Target: response regulatory domain-containing protein from Rhodobacterales

Target sequence: MPVLIVESNPELGELWKRHLERLGMTVFRVETDTAAIHTLRERQVRIIVLNVVLKDGGAFAVADYANYRYPKMKVIFVSSSSFFTDGSIFTLAGNACAYLPSSTPPDDLAAMVEYHAARD

Starting minibinder sequence: ELYKEIYNSMTPEQIEEGKQKVIKAAKEGSIESFKKQMRELGLSLISNGLFEGKSPDDLDDPAVYAVIIDIFVKLVVLVEKEQQ

Modelled complex:
């Protein structure tokens, strides 16, 4: 199951990547919106773990591109910002299936990825 | 990328106005306030000529809304930096 992690914090992104790979997932990890879109053009991806706050911005441009290119692909949004307290603004991305805090334990993130990637 | 072009074209005064919308949404803390402030940001971008070819009716288009959200997120980052 191919997963794309878009997370500008390299330590957090690598932590998530390691936990998902232990579950047998194929994981691509990038830090920017531009790299994410490039990866989506080059690789098949089933689900994106996408931080709302990227160092160059553009998280919603990534989500919109993914919806255009892969209408059945799903996005799990992640945020550390208190400004996005309940995550309901992400319901306007039609491919959003979950919203999680960045503090979500990696095993819980992995379970959410497995759960949503198995569902159509 | 359109949101980057728009953001980079905002004057310091327009950026400050946008940051006040973020601050107001955060103080009220409700989803209704966030939706209202994002809509007001979109209307401000249109009225200032920064969102060429768009009208208030276009704010319901998901592609247009994604641009507004990405600009709003950049403003959140600025506000969070300034409050440290």
């Amino acid at each position: 199951m191919p997963v794309l992690i878009v997370e500008s914090n390299p330590e957090l992104g690598e932590l998530w990547k390691r936990h998902l790979e232990r579950l047998g997932m194929t994981v691509f990890r990038v830090e920017t919106d531009t790299a994410a879109i490039h990866t989506l053009r080059e690789r098949q991806v089933r689900i994106i773990v996408l931080n709302v706050v990227l160092k160059d911005g553009g998280a919603f441009a990534v989500a919109d591109y993914a919806n255009y290119r892969y209408p059945k692909m799903k996005v799990i949004f992640v945020s550390s910002s208190s400004f996005f307290t309940d995550g309901s603004i992400f319901t306007l991305a039609g491919n959003a299936c979950a919203y999680l805090p960045s503090s979500t334990p990696p095993d819980d993130l992995a379970a959410m990825v497995e759960y949503h990637a198995a569902r159509d | 990328e359109l949101y980057k072009e728009i953001y980079n074209s905002m004057t310091p005064e327009q950026i400050e106005e946008g940051k006040q919308k973020v601050i107001k949404a955060a103080k009220e803390g409700s989803i209704e306030s966030f939706k209202k402030q994002m809509r007001e940001l979109g209307l401000s971008l249109i009225s200032n000529g920064l969102f060429e070819g768009k009208s208030p009716d276009d704010l319901d288009d998901p592609a247009v809304y994604a641009v507004i959200i990405d600009i709003f997120v950049k403003l959140v980052v600025l506000v969070e930096k300034e409050q440290q």

All structures and outcomes below came from computational prediction, and none was measured.

## Variant 1: E1K

Introduced into the starting design, E1K was predicted to tighten binding. The glutamate at the binder's N-terminus had no steady contact, whereas lysine formed a salt bridge with target D33 and a hydrogen bond to target T34. Reversing the charge near an aspartate probably turned repulsion into attraction. This variant became the baseline.

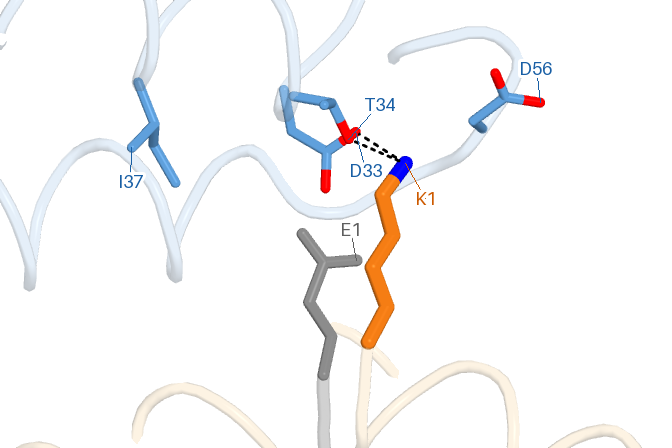
E1K beside target D33, T34, I37 and D56, with the old side chain in gray, the new one in orange and target residues in blue. The close-ups each come from a single predicted structure, whose polar contacts are dashed; a bond that most other predictions lack is treated as absent in the text.

## Variant 2: D70Y

In the computational screen, D70Y was predicted to weaken binding severely. Binder D70, in helix 5, had rested against target G58 and F60 and hydrogen-bonded to the backbone of A59, F60 and A61. With tyrosine, the binder could not be placed reliably. A compact carboxylate suits backbone amides at the start of a helix, a role the bulky ring presumably could not fill. D70 stayed.

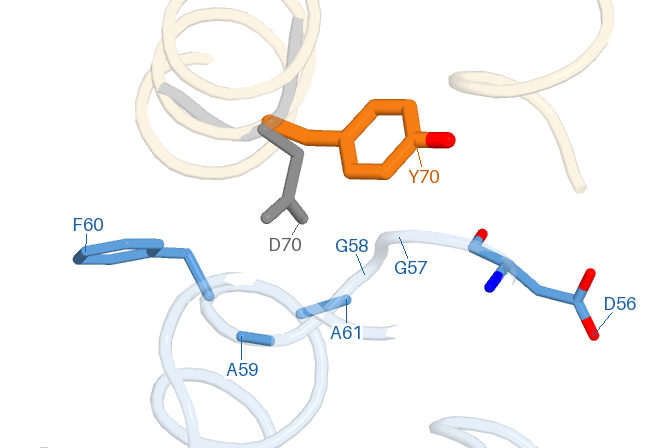
D70Y laid onto the earlier design's pose, with target D56, G57, G58, A59, F60 and A61.

## Variant 3: K4P

With K4P, modelled target engagement was comparable to the baseline. Binder K4, in helix 1, had leaned on target D56, which proline only grazed. Binder Y3 lost its hydrogen bonds to the target backbone at D56–G58, while binder Y3, I31 and F34 gained packing against target D56, T91 and L92, respectively. These shifts may have offset each other. The change was not kept.

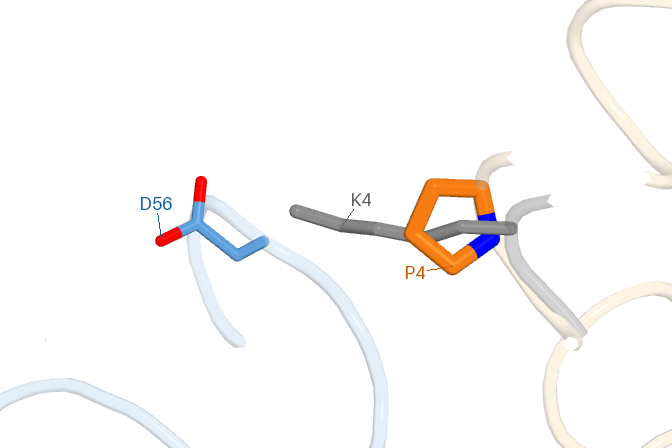
K4P beside target D56.

## Variant 4: V77N

For the V77N variant, the interface was predicted to bind worse. Both side chains reached from helix 5 to target V53, so the likely cost was chemical: a polar amide is a poor partner for a hydrophobic valine. The baseline kept V77.

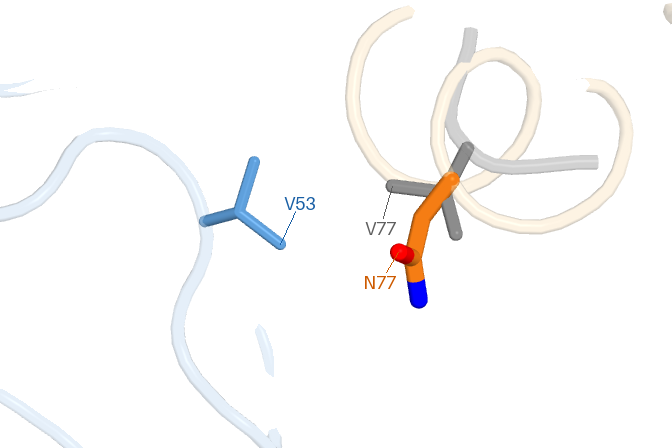
V77N beside target V53.

## Variant 5: I69V

As for I69V, the binder was expected to hold the target much as the baseline did. The shorter side chain in helix 5 still met target F60 and L92, and binder K35 gained contact with target T91. The extra carbon of isoleucine appeared dispensable, but the change was not adopted.

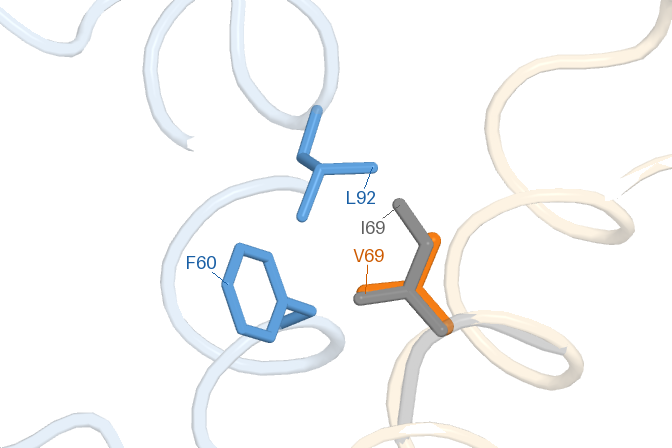
I69V with target F60 and L92.

## Variant 6: S30N

According to the prediction, S30N made the binder no better or worse at holding the target. Neither residue at this loop position made a lasting contact, consistent with a neutral exchange of small polar groups. S30 remained.

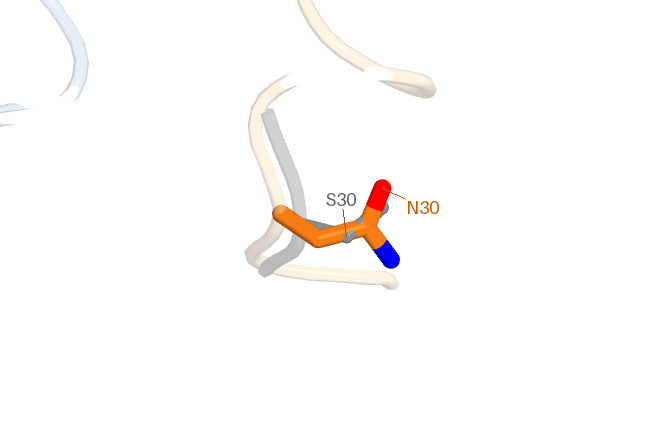
S30N, with no target residue near enough to draw.

## Variant 7: A63N

Built into the baseline, A63N loosened predicted binding. The alanine in helix 5 had only brushed target D64, and asparagine found no stable partner. So small a difference in contacts did not explain the decline. The change was dropped.

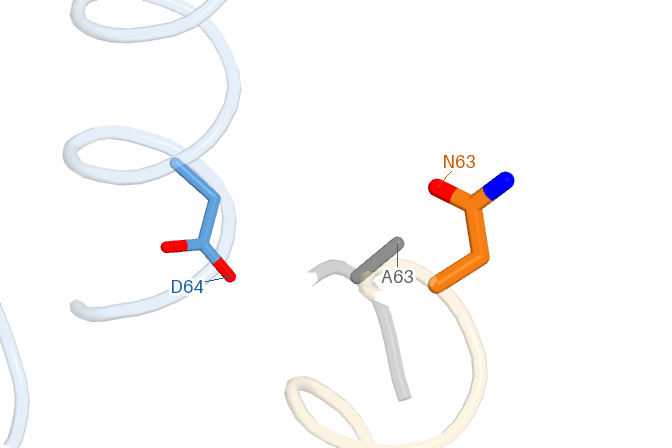
A63N beside target D64.

## Variant 8: I31E

I31E was predicted to leave binding unchanged. In helix 3, isoleucine had lain against target S88, and glutamate lay against target T91 instead. Both partners are small and polar, which may be why a charge was tolerated. The baseline retained I31.

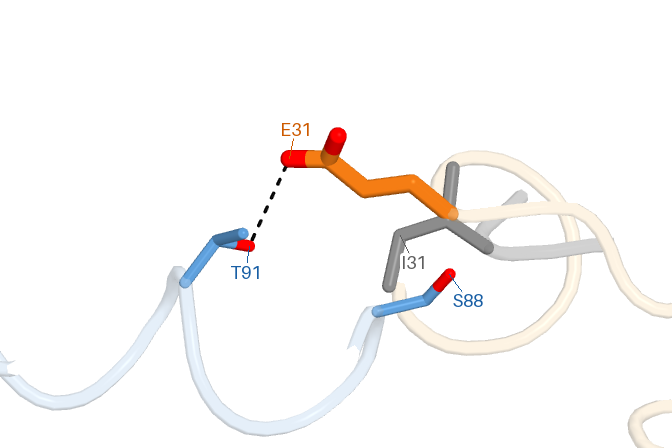
I31E with target S88 and T91.

## Variant 9: E80S

E80S reduced modelled engagement relative to the baseline. Binder E80, in helix 5, had packed against target S81 and hydrogen-bonded to it, while serine made no consistent contact. It was probably too short to reach this target loop, and it was not kept.

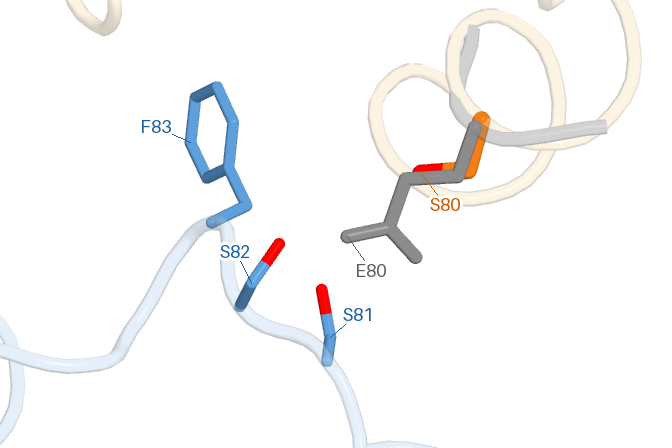
E80S with target S81, S82 and F83.

## Variant 10: E80R

With E80R, the computed interface bound far worse. The change removed the carboxylate that had bonded to target S81, and no dependable arrangement of the complex emerged. Arginine is long but donates hydrogen bonds where glutamate accepts them, suggesting that reach alone was insufficient. E80 stayed.

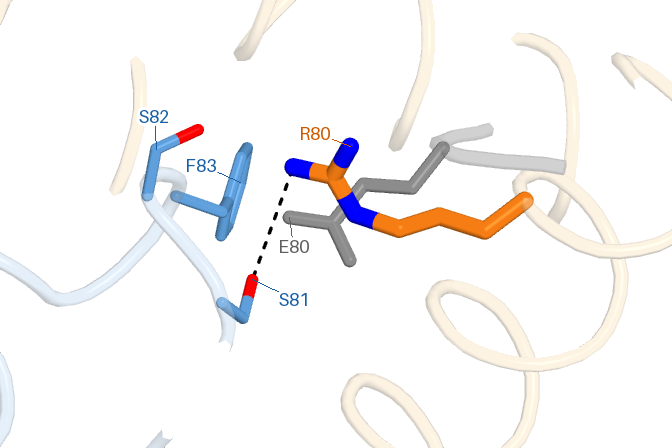
E80R with target S81, S82 and F83.

## Variant 11: M38I

Carrying M38I, the binder was predicted to grip the target more tightly. Both side chains in helix 3 only skimmed target L92, so direct contact did not explain the gain. Elsewhere, binder E80 acquired a hydrogen bond to target S82, perhaps because the branched isoleucine adjusted how the helices sat. M38I joined the baseline.

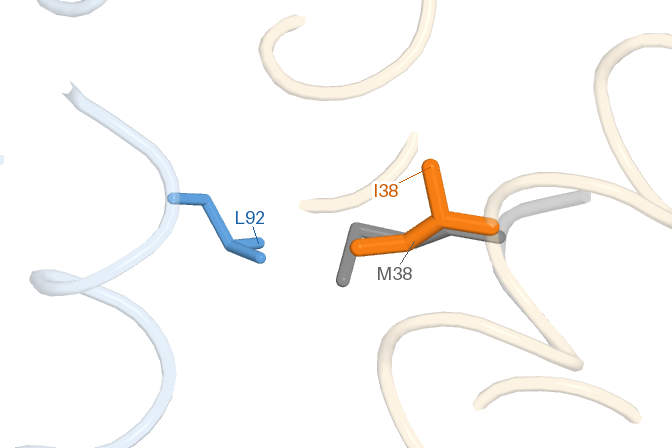
M38I beside target L92.

## Variant 12: Y3H

By the prediction, Y3H made the binder better at holding the target. Tyrosine in helix 1 had covered target G57 and G58 and hydrogen-bonded to the backbone of D56, G57 and G58. Histidine kept all of this except the bond to G57, and binder K1 gained a salt bridge with target D56. The smaller ring may have let the N-terminus settle against this loop. The change was carried forward.

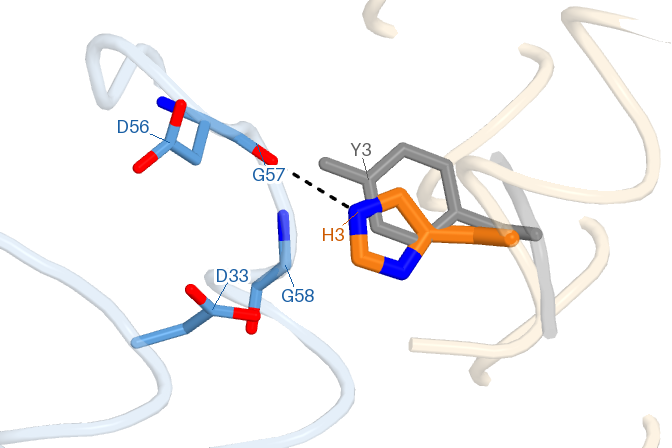
Y3H with target D33, D56, G57 and G58.

## Variant 13: D70H

Placed in the baseline, D70H sharply loosened predicted binding. Aspartate had bonded to the target backbone at A59–A61, and with histidine the complex had no trustworthy pose. As with tyrosine, a ring apparently could not replace a small, negatively charged acceptor. D70 was retained.

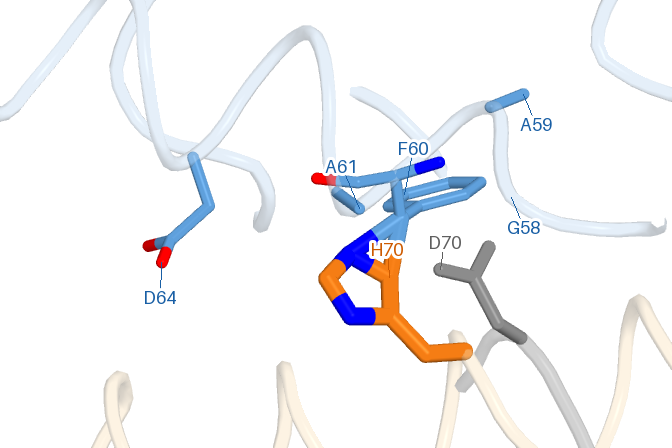
D70H with target G58, A59, F60, A61 and D64.

## Variant 14: F34L

In the screen, F34L was predicted to strengthen binding. Phenylalanine in helix 3 had touched target I89, whereas leucine met target F83 and L92. Binder K35, F72 and V73 gained packing against target T91, F83 and F84, respectively, although binder Y65 lost target L92 and binder E80 lost target F83. The smaller hydrophobic residue seemed to allow a better fit across the patch, and it entered the baseline.

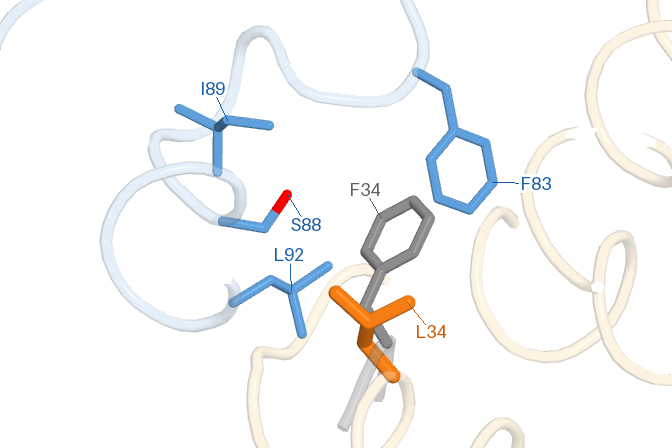
F34L with target F83, S88, I89 and L92.

## Variant 15: H3Q

H3Q improved computed engagement over the baseline. Like histidine, glutamine lay over target G57 and G58 and bonded to the D56 backbone, though it lost the bond to G58. Binder I31, L34 and V76 gained contacts with target G87, S88 and F84, respectively. A slim, flexible side chain in helix 1 may have eased packing elsewhere. The change was kept.

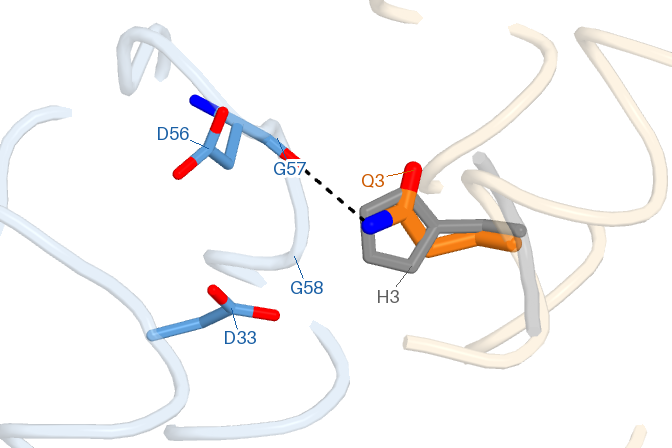
H3Q with target D33, D56, G57 and G58.

## Variant 16: E80K

For E80K, the modelled interface bound worse. Glutamate had hydrogen-bonded to target S81 and the S82 backbone, whereas lysine bonded only to S82. Binder I31 also lost target G87, and binder K35 lost target T91. Together with the serine and arginine results, this suggested a need for both length and an acidic tip. The baseline kept E80.

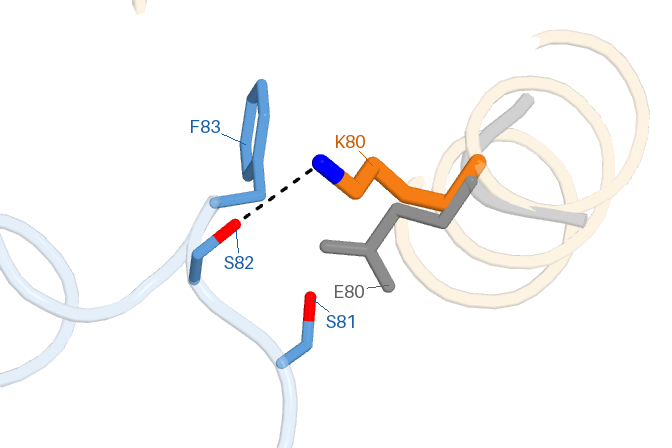
E80K with target S81, S82 and F83.

## Variant 17: K4M

With K4M, the binder was expected to bind about as tightly as the baseline. Lysine in helix 1 had formed a salt bridge with target D56, which methionine replaced with simple packing. As the proline result also implied, a positive charge here seemed to add little. The change was set aside.

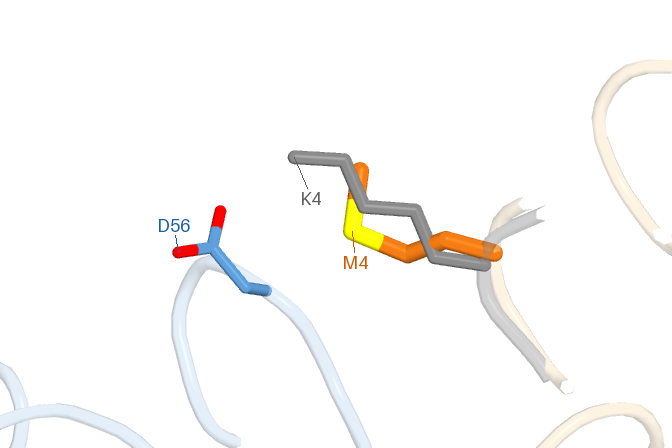
K4M beside target D56.

## Variant 18: A25E

According to the prediction, A25E made the binder much worse at holding the target. Alanine in helix 2 had sat at the fringe of target F83, and glutamate left the binder's placement uncertain. A larger, charged group may have crowded that hydrophobic ring or disturbed the binder's own packing. A25 stayed.

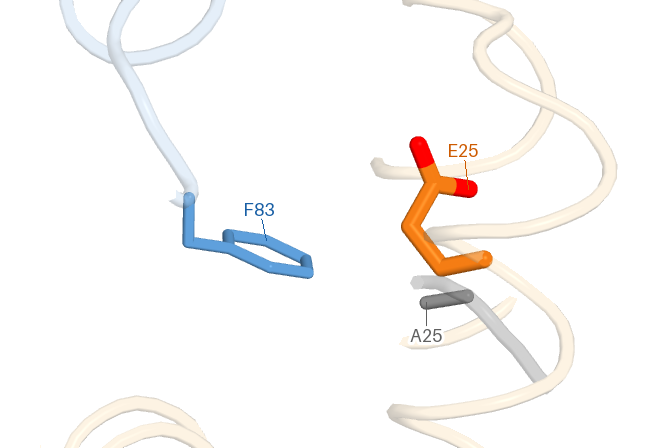
A25E beside target F83.

## Variant 19: K35L

Introduced into the baseline, K35L preserved predicted binding. Both residues rested against target T91 from helix 3, suggesting that the contact relied on lysine's hydrocarbon stem more than its charge. The change was not carried forward.

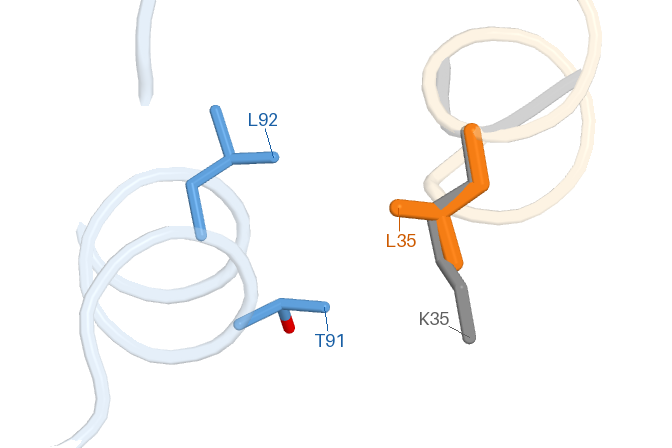
K35L with target T91 and L92.

## The best design

The best design was variant 15, which carried E1K/Y3Q/F34L/M38I relative to the start. Its predicted binding was far better than the starting design's, and its interface was modelled with confidence.

Final sequence: KLQKEIYNSMTPEQIEEGKQKVIKAAKEGSIESLKKQIRELGLSLISNGLFEGKSPDDLDDPAVYAVIIDIFVKLVVLVEKEQQ

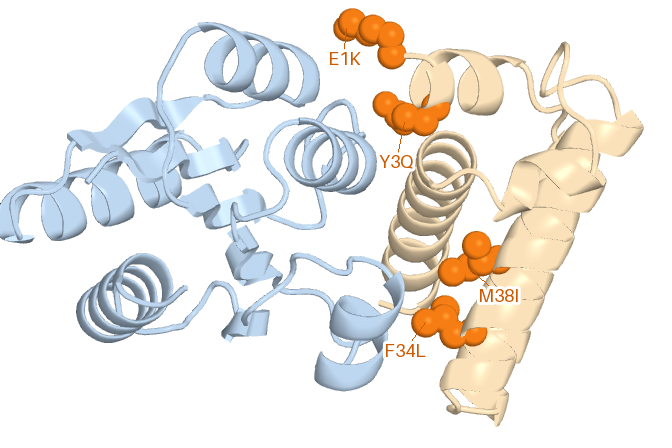
The final complex, with the target in pale blue, the binder in pale orange and side chains that differ from the start as orange spheres.

## What this target wants

The predictions favored acidic anchors on either side of a hydrophobic stretch of helix 5. Binder D70 bonded to the target backbone at A59–A61, and binder E80 to target S81 and S82. Every replacement tried at either position lowered predicted binding. Along the same helix, binder A66, I69, F72, V73, V76 and V77 covered target V52, V53, F60, F83, F84 and L92, although only positions 69 and 77 of this group were varied.

Around target F83 and L92, the predictions favored aliphatic side chains on the binder: alanine at 25, leucine at 34 and isoleucine at 38. Against the target's D56–G58 loop, glutamine at binder position 3 ranked above histidine, and histidine above tyrosine, even as backbone hydrogen bonds were lost. Lysine was preferred to glutamate at binder position 1, near acidic target residues, though it held no steady contact in the final model. Binder positions 4, 30, 31, 35 and 69 tolerated the changes tried.

The changes to avoid most on the binder, by these predictions, were a ring at 70, arginine at 80 and glutamate at 25, followed by serine or lysine at 80 and asparagine at 63 or 77.